# Fitting a minibinder sheet to the helices of KdsD

The site on bacterial arabinose 5-phosphate isomerase KdsD posed a mixed chemical problem. Its helices displayed methionine, isoleucine, leucine and valine among threonines, glutamines and several arginines. A binder had to cover the nonpolar groups while leaving their polar neighbors access to water or a bonding partner.

Target sequence: MYGLVRDVLADKGSHVYTIEPRATVRQAVQRMNEHGIGALLVLEGERPVGIFTERDVLRRVVDAGRDPDTTLVRDVMSSPVVTVRPDTPVRDAMETITTLRHRHLPVVDGGKVVGMVSIGDLLRWVTYYQQREIEHMTDYITGRAPA

Starting minibinder, 90 residues: PKKFRIAVAVLDGDFLLLALVDEEDGEYILYVLFHKEDGKWKLIAADDSDGKEYDVDEFKEELKEILKNLDPEEMPEIVKEVVEDFIAQQ

Modelled complex:
């Protein structure tokens, strides 16, 4: 198996950058730029209500001709949001993303957001995990590297 | 166009993940995920090692060109079948 979501968070980091639903798109973009990130978790209080991404800015704000200084995140964010747990198997998280076509999954434990994983995080993790398994098997059996 | 080789291929049920390494820049990696839907292998996600997330509909044709340039003699047979199925799609 490819481990658990908590293992992915331990590797990539568990900090989640957030924004409130009534923030403007301008404020959201500034926060993304400030932290060098492409996605924000939209929280109403402590409750995940959406994901707001650079892709949303391109497609739902700029291409749609909307003013980032007056458009609210809640009006252009991706919703509803689907969450996973730290003990969710990586394979199940990959299936969730594929089935629901969501690119980001907030990780919730005990009602609190403890991280967020993207499809890219999962792809890099699975590749890394598989590389280690191949190297361990090769070292154990023969020392020959697979192609 | 960049030349790639397959560094990792992970087949798990109806999923195929490829990690494609740039042959000139051995640290640049393109990750692509395929899922088998209705008997056809669909591109679900593409990301790179620089953190860029590709739009699958916009990236599809560029990816087909990358895959066509892979050495077919260096592909496992199942990977070759997935790649050929994807390239043939409209």
């Amino acid at each position: 198996m490819y481990g658990l979501v908590r293992d992915v968070l331990a590797d990539k980091g568990s900090h989640v950058y957030t924004i409130e639903p009534r923030a403007t798109v301008r404020q959201a973009v500034q926060r993304m730029n400030e932290h060098g990130i492409g996605a924000l978790l939209v929280l109403e209080g402590e409750r995940p209500v959406g994901i707001f991404t650079e892709r949303d800015v391109l497609r739902r704000v700029v291409d749609a001709g909307r003013d980032p200084d007056t458009t609210l995140v809640r009006d252009v964010m991706s919703s509803p949001v689907v969450t996973v747990r730290p003990d969710t198997p990586v394979r199940d998280a990959m299936e969730t993303i594929t089935t629901l076509r969501h690119r980001h999954l907030p990780v919730v434990d005990g009602g609190k957001v403890v991280g967020m994983v993207s499809i890219g995080d999962l792809l890099r993790w699975v590749t890394y995990y598989q590389q280690r398994e191949i190297e361990h098997m090769t070292d154990y059996i023969t020392g020959r590297a697979p192609a | 166009p960049k030349k790639f080789r397959i560094a990792v291929a992970v087949l798990d049920g109806d999923f195929l993940l490829l990690a494609l390494v740039d042959e000139e820049d051995g640290e640049y990696i393109l990750y692509v995920l395929f899922h088998k839907e209705d008997g056809k292998w669909k591109l679900i996600a593409a990301d790179d090692s620089d953190g860029k997330e590709y739009d699958v509909d916009e990236f599809k044709e560029e990816l087909k060109e990358i895959l066509k340039n892979l050495d077919p003699e260096e592909m496992p047979e199942i990977v070759k079948e997935v790649v050929e199925d994807f390239i043939a799609q409209q």

All structures and effects on binding described here were computed with a model, and none was measured.

The starting binder presented four strands. Its L17, Y31, L33 and A45 lay against the target helix spanning I119 to Q131, with binder V8 and V10 near target Q130 and binder D12 at target Y2. Binder F15, H35 and I44 surrounded target T98, while binder E37, D47, E53 and D55 paired with target arginines. Each variant was built on and compared with the reference, the best design up to that point.

## V8N + V10I + L30I + E37K

V8N + V10I + L30I + E37K was predicted to weaken binding. Binder I10 kept valine's contacts and I30 stayed off the interface, but N8 lost most of its packing. K37 gave up the salt bridge to target R101, as expected for two positive groups, and binder H35 left target T98. Any of these losses could have contributed.

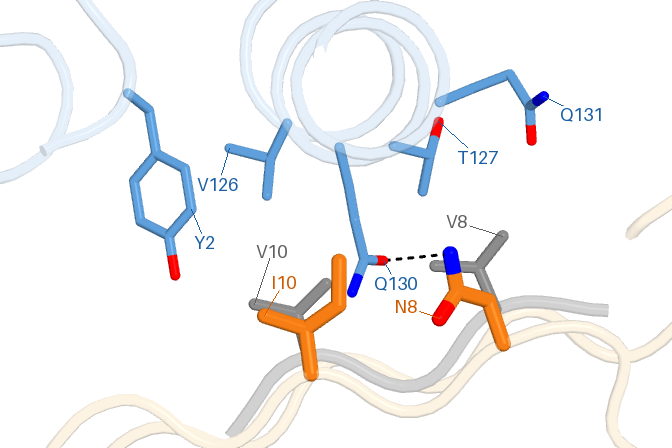
V10I and V8N near target Y2, V126 and Q130, with old side chains gray, new ones orange and target residues blue. The close-ups each come from a single predicted structure, whose polar contacts are dashed; the discussion ignores those that don't recur across predictions.

## V10S + F15L + L17R + L33F

With V10S + F15L + L17R + L33F, predicted binding weakened greatly, and the binder could not be placed reliably. Putting a charge where L17 had met target L123 and V126 was one plausible cause.

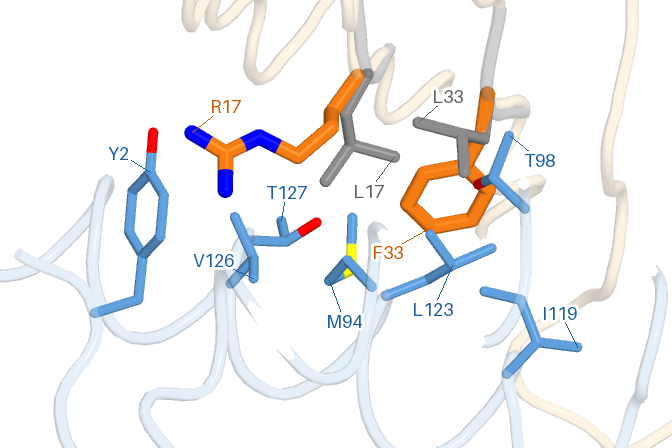
L17R and L33F laid onto the reference pose, beside target M94, L123 and V126.

## V10P + D12A + L17Y + E53K

V10P + D12A + L17Y + E53K was predicted to weaken binding severely. No dependable complex emerged. Proline may have disrupted strand 1, tyrosine may have crowded target L123, and lysine could not replace an acid facing target R103.

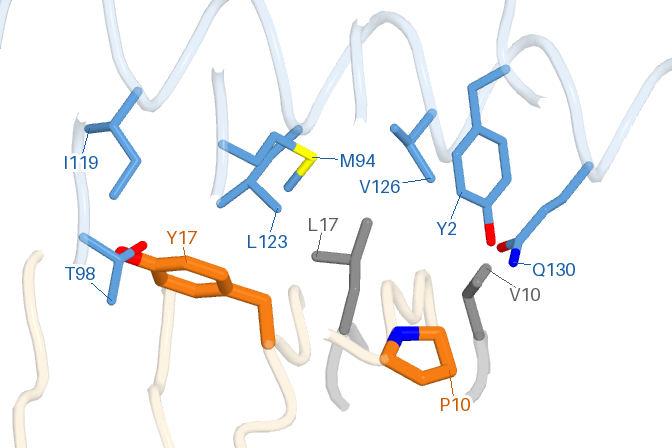
L17Y and V10P with target Y2, L123 and V126.

## F15Q + L33M + E37Y + Y54Q

F15Q + L33M + E37Y + Y54Q weakened modelled binding by a wide margin. M33 still reached target M94 and L123, but Q15 only grazed target T98, and Q54 only brushed target R55. The salt bridge to target R101 disappeared, as did the hydrogen bond from binder D12 to target Y2.

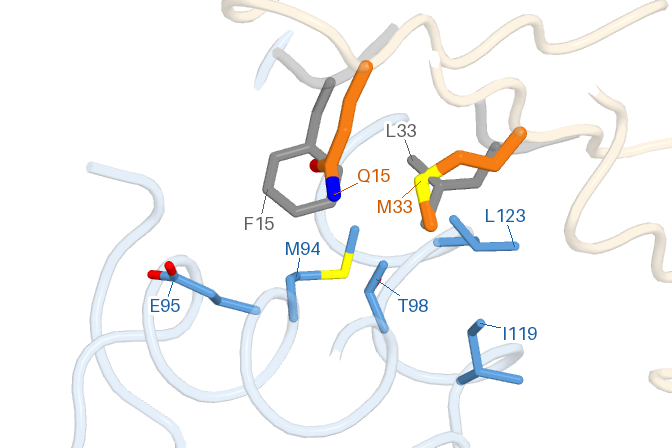
L33M and F15Q beside target M94, T98 and L123.

## L17I

L17I, on strand 2, was predicted to strengthen binding and became the reference. Isoleucine retained target L123 and V126, while binder A19 gained contact with target T127 and binder L33 with target I119. Side chains branched next to the backbone suit strands, so isoleucine may have settled the surrounding sheet against the helix.

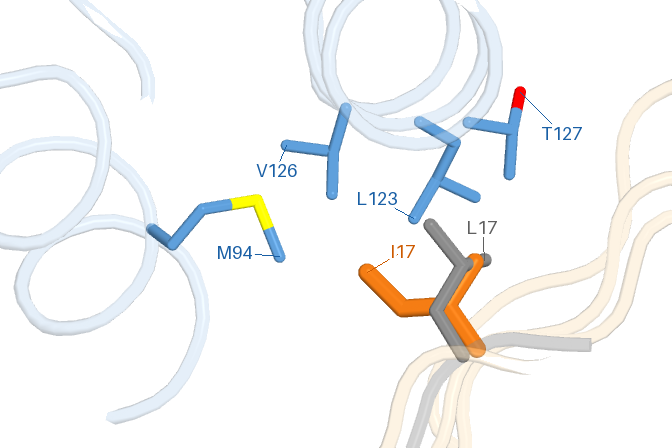
L17I beside target L123 and V126.

## V8L + A19I + L33D + I44D

For V8L + A19I + L33D + I44D, computed binding weakened sharply, leaving no trustworthy pose. Binder L33 had rested on target M94, I119 and L123, where aspartate would probably lose its water without finding a countercharge.

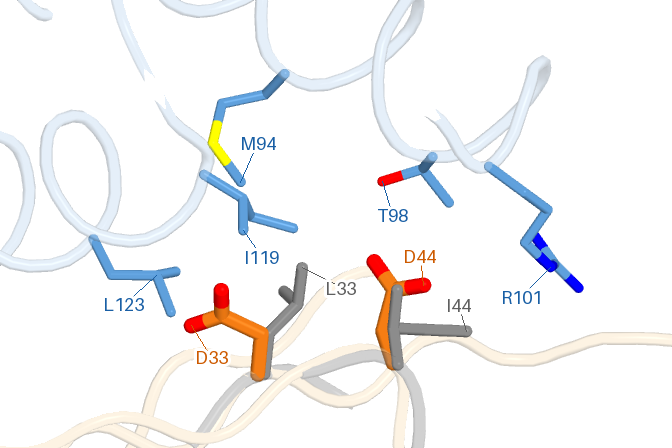
L33D and I44D overlaid on the reference pose, near target M94, T98 and I119.

## V8Q

V8Q left predicted binding about the same and was not kept. On strand 1, glutamine traded packing against target T127 and Q130 for a hydrogen bond to target Q131, and binder A19 lost its contact. Gain and loss apparently balanced.

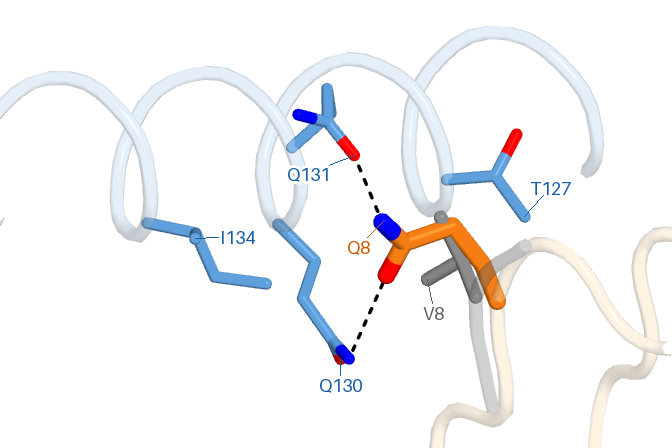
V8Q near target T127, Q130 and Q131.

## D12M + Y31D + H35Q + D47R

D12M + Y31D + H35Q + D47R was expected to weaken binding. New salt bridges joined D31 to target R124 and R47 to target D121, but those to target R91 and R103 were lost. M12 also dropped the hydrogen bond to target Y2, and Q35 left target T98. The new pairs seemingly did not cover these costs.

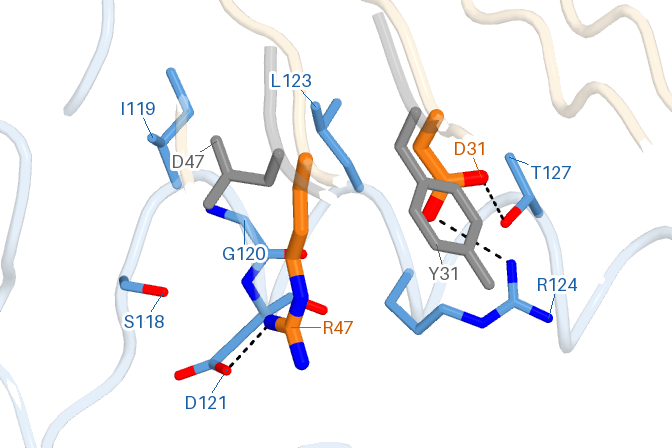
Y31D and D47R near target G120, D121 and R124.

## F15E

F15E, on strand 2, weakened predicted binding. Phenylalanine had covered target E95 and T98, whereas glutamate kept only the threonine, adding a hydrogen bond. Binder D12 also lost its hydrogen bond to target Y2 and its packing on target R91. An acid near target E95 may have been unfavorable.

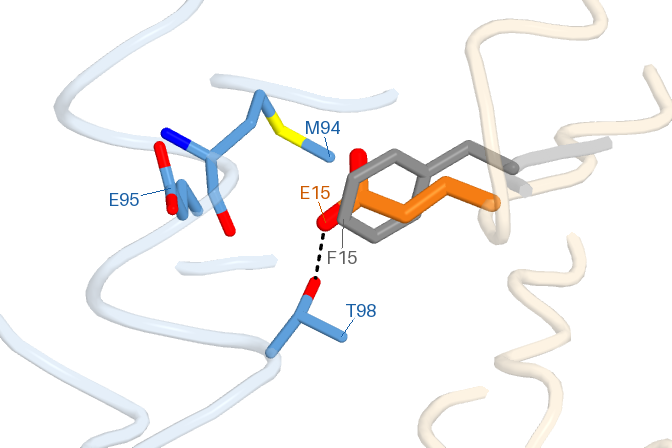
F15E beside target M94, E95 and T98.

## Y31W + L33Q + E37L + D47L

Y31W + L33Q + E37L + D47L was predicted to weaken binding greatly. W31 preserved tyrosine's contacts, but polar Q33 withdrew from target M94 and I119. The two new leucines removed salt bridges to target R101 and R103, so both packing and charge pairing suffered.

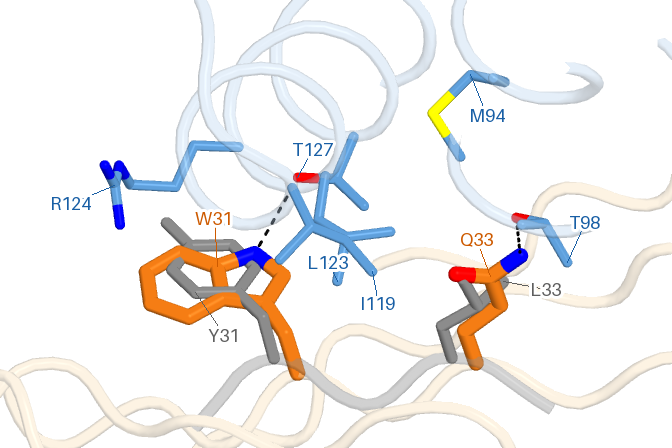
Y31W and L33Q with target T98, L123 and T127.

## V8Q + A19Q + K52Y

Together, V8Q + A19Q + K52Y strengthened predicted binding, and all three were carried forward. Q8 lay against target Q130 and hydrogen-bonded to target Q131, Q19 touched target T127, and loop residue Y52 made no lasting contact. Since V8Q alone had been neutral, its companions probably mattered, perhaps because the longer Q19 held a contact that alanine had lost.

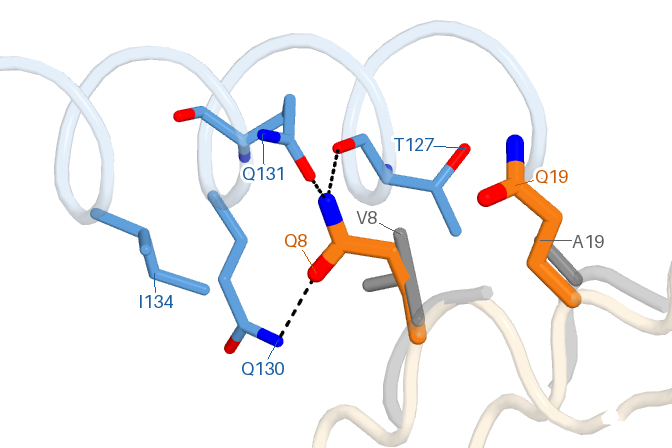
V8Q and A19Q near target T127, Q130 and Q131.

## A45L

A45L, on strand 4, was enough to weaken computed binding severely. Leucine kept target I119 and reached target L123, but binder Y31 lost its own contact there. The larger side chain appeared to intrude on space that was already well filled.

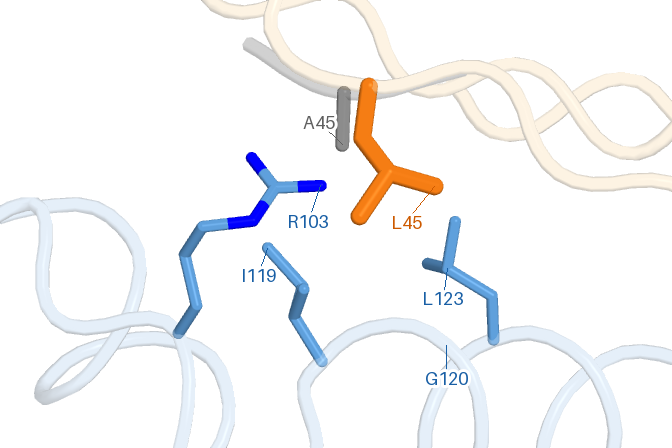
A45L beside target I119, G120 and L123.

## A9Q + F15R + D55K

A9Q + F15R + D55K made little difference to predicted binding, and the reference stood. Q9 added a backbone hydrogen bond to target Q130. R15 paired with target E95 but approached positive target R91, while K55 turned attraction to target R59 into a like-charge encounter. Binder D12 also left target Y2. These effects may have cancelled.

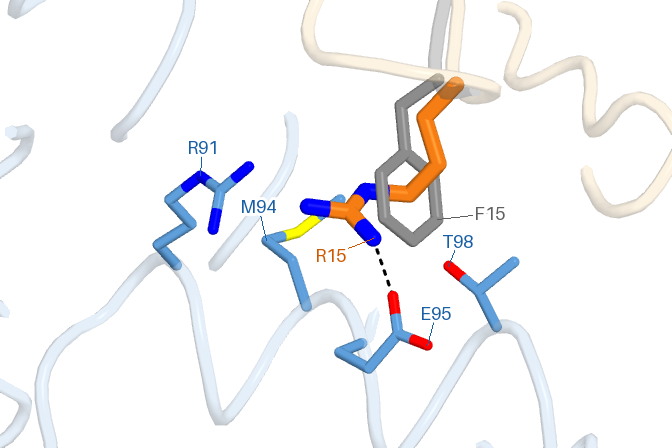
F15R among target R91, M94, E95 and T98.

## A9G + Q19Y + I44E

A9G + Q19Y + I44E was predicted to weaken binding sharply. Y19 scarcely reached target T127, E44 scarcely reached target T98, and binder Q8 lost its bond to target Q131. Glycine may also have loosened strand 1.

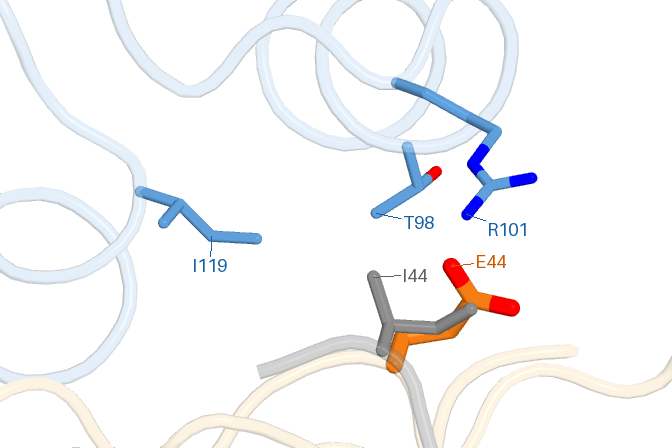
I44E near target T98, R101 and I119.

## Q8R + F15Y + L33N

After Q8R + F15Y + L33N, modelled binding was far weaker. R8 still bonded to target Q131, but Y15 touched only target M94 and N33 only target L123. Binder V10 and Y31 also lost packing, suggesting a disturbance across the sheet.

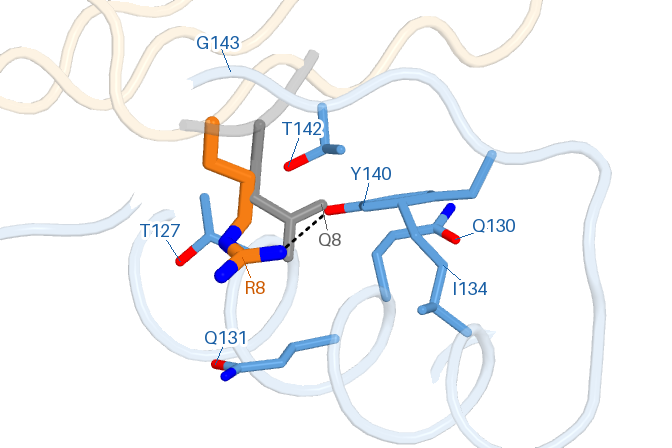
Q8R beside target T127, Q130 and Q131.

## Q8N + E37W + I44L

Q8N + E37W + I44L weakened predicted binding. The shorter N8 bonded to the backbone of target T127 in place of target Q131, and L44 kept target T98. W37 lay against target R101, which may have been a poor exchange for the salt bridge.

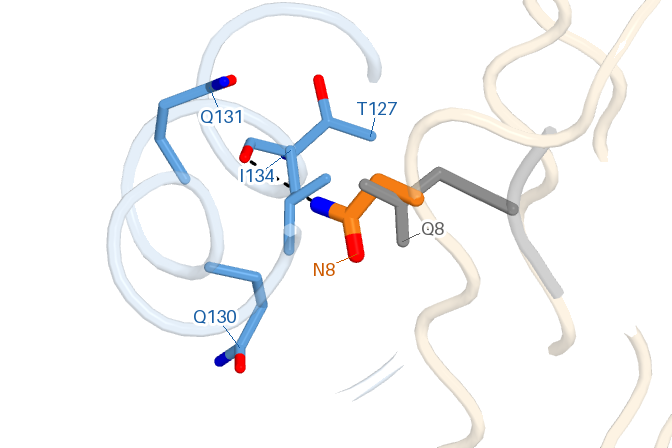
Q8N near target T127, Q130 and Q131.

## I6L + A9S + E53D + E58D

I6L + A9S + E53D + E58D was predicted to strengthen binding and was adopted. L6 remained off the interface, and S9 made a backbone hydrogen bond to target Q130. Loop residue D53 kept target R103 and added target R55, while D58, on helix 1, paired with target R59. Binder D47 switched from target R103 to R124, and binder Q8 released target Q131. Shorter acids may have fitted the arginines better, although no substitution was tested alone.

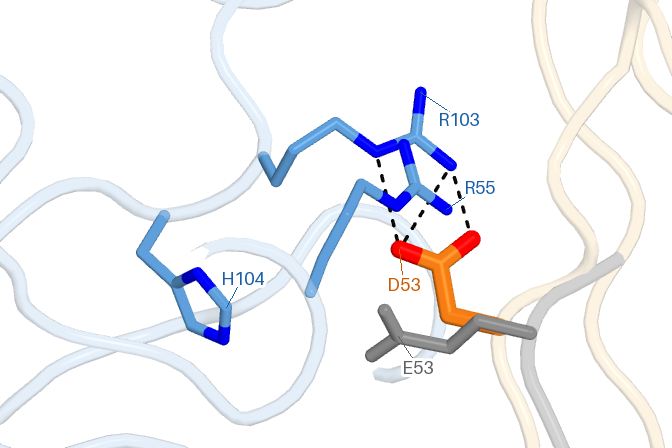
E53D with target R55, R103 and H104.

## The design with I6L + V8Q + A9S + L17I + A19Q + K52Y + E53D + E58D

This last reference was the best overall, with a confidently modelled interface and far stronger predicted binding than the start.

Final sequence: PKKFRLAQSVLDGDFLILQLVDEEDGEYILYVLFHKEDGKWKLIAADDSDGYDYDVDDFKEELKEILKNLDPEEMPEIVKEVVEDFIAQQ

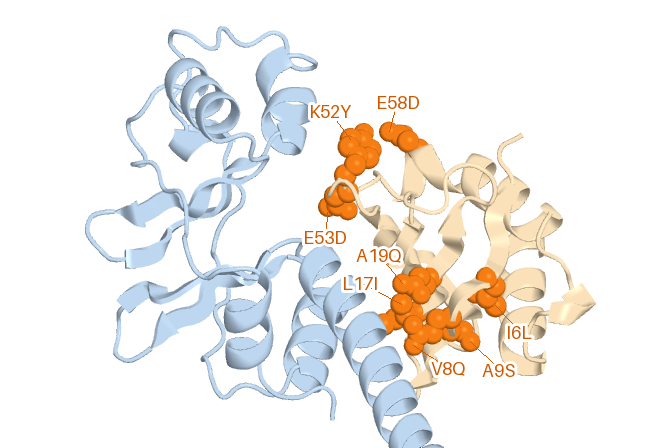
The whole final complex, with the target pale blue, the binder pale orange and side chains that differ from the start as orange spheres.

## What KdsD wants from a binder

The predictions favored a closely fitted nonpolar center over target M94, I119, L123 and V126, built from binder V10, branched I17, aromatic Y31, L33 and a small A45. Single substitutions supported I17 and A45 directly. Every replacement of L33 accompanied much weaker predicted binding, though always alongside other changes.

Around that center, the favored design covered target T98 with binder F15, H35 and I44, and met target T127 and Q130 with polar binder Q8 and Q19 and the backbone of S9. Acids at binder positions 12, 37, 47, 53, 55 and 58 matched the surrounding target arginines.

The predictions disfavored leucine's bulk at binder position 45 and glutamate at 15. Less directly, they argued against charge at 17 or 33, acids at 44, proline or glycine in strand 1, and giving up the pairing of binder E37 with target R101.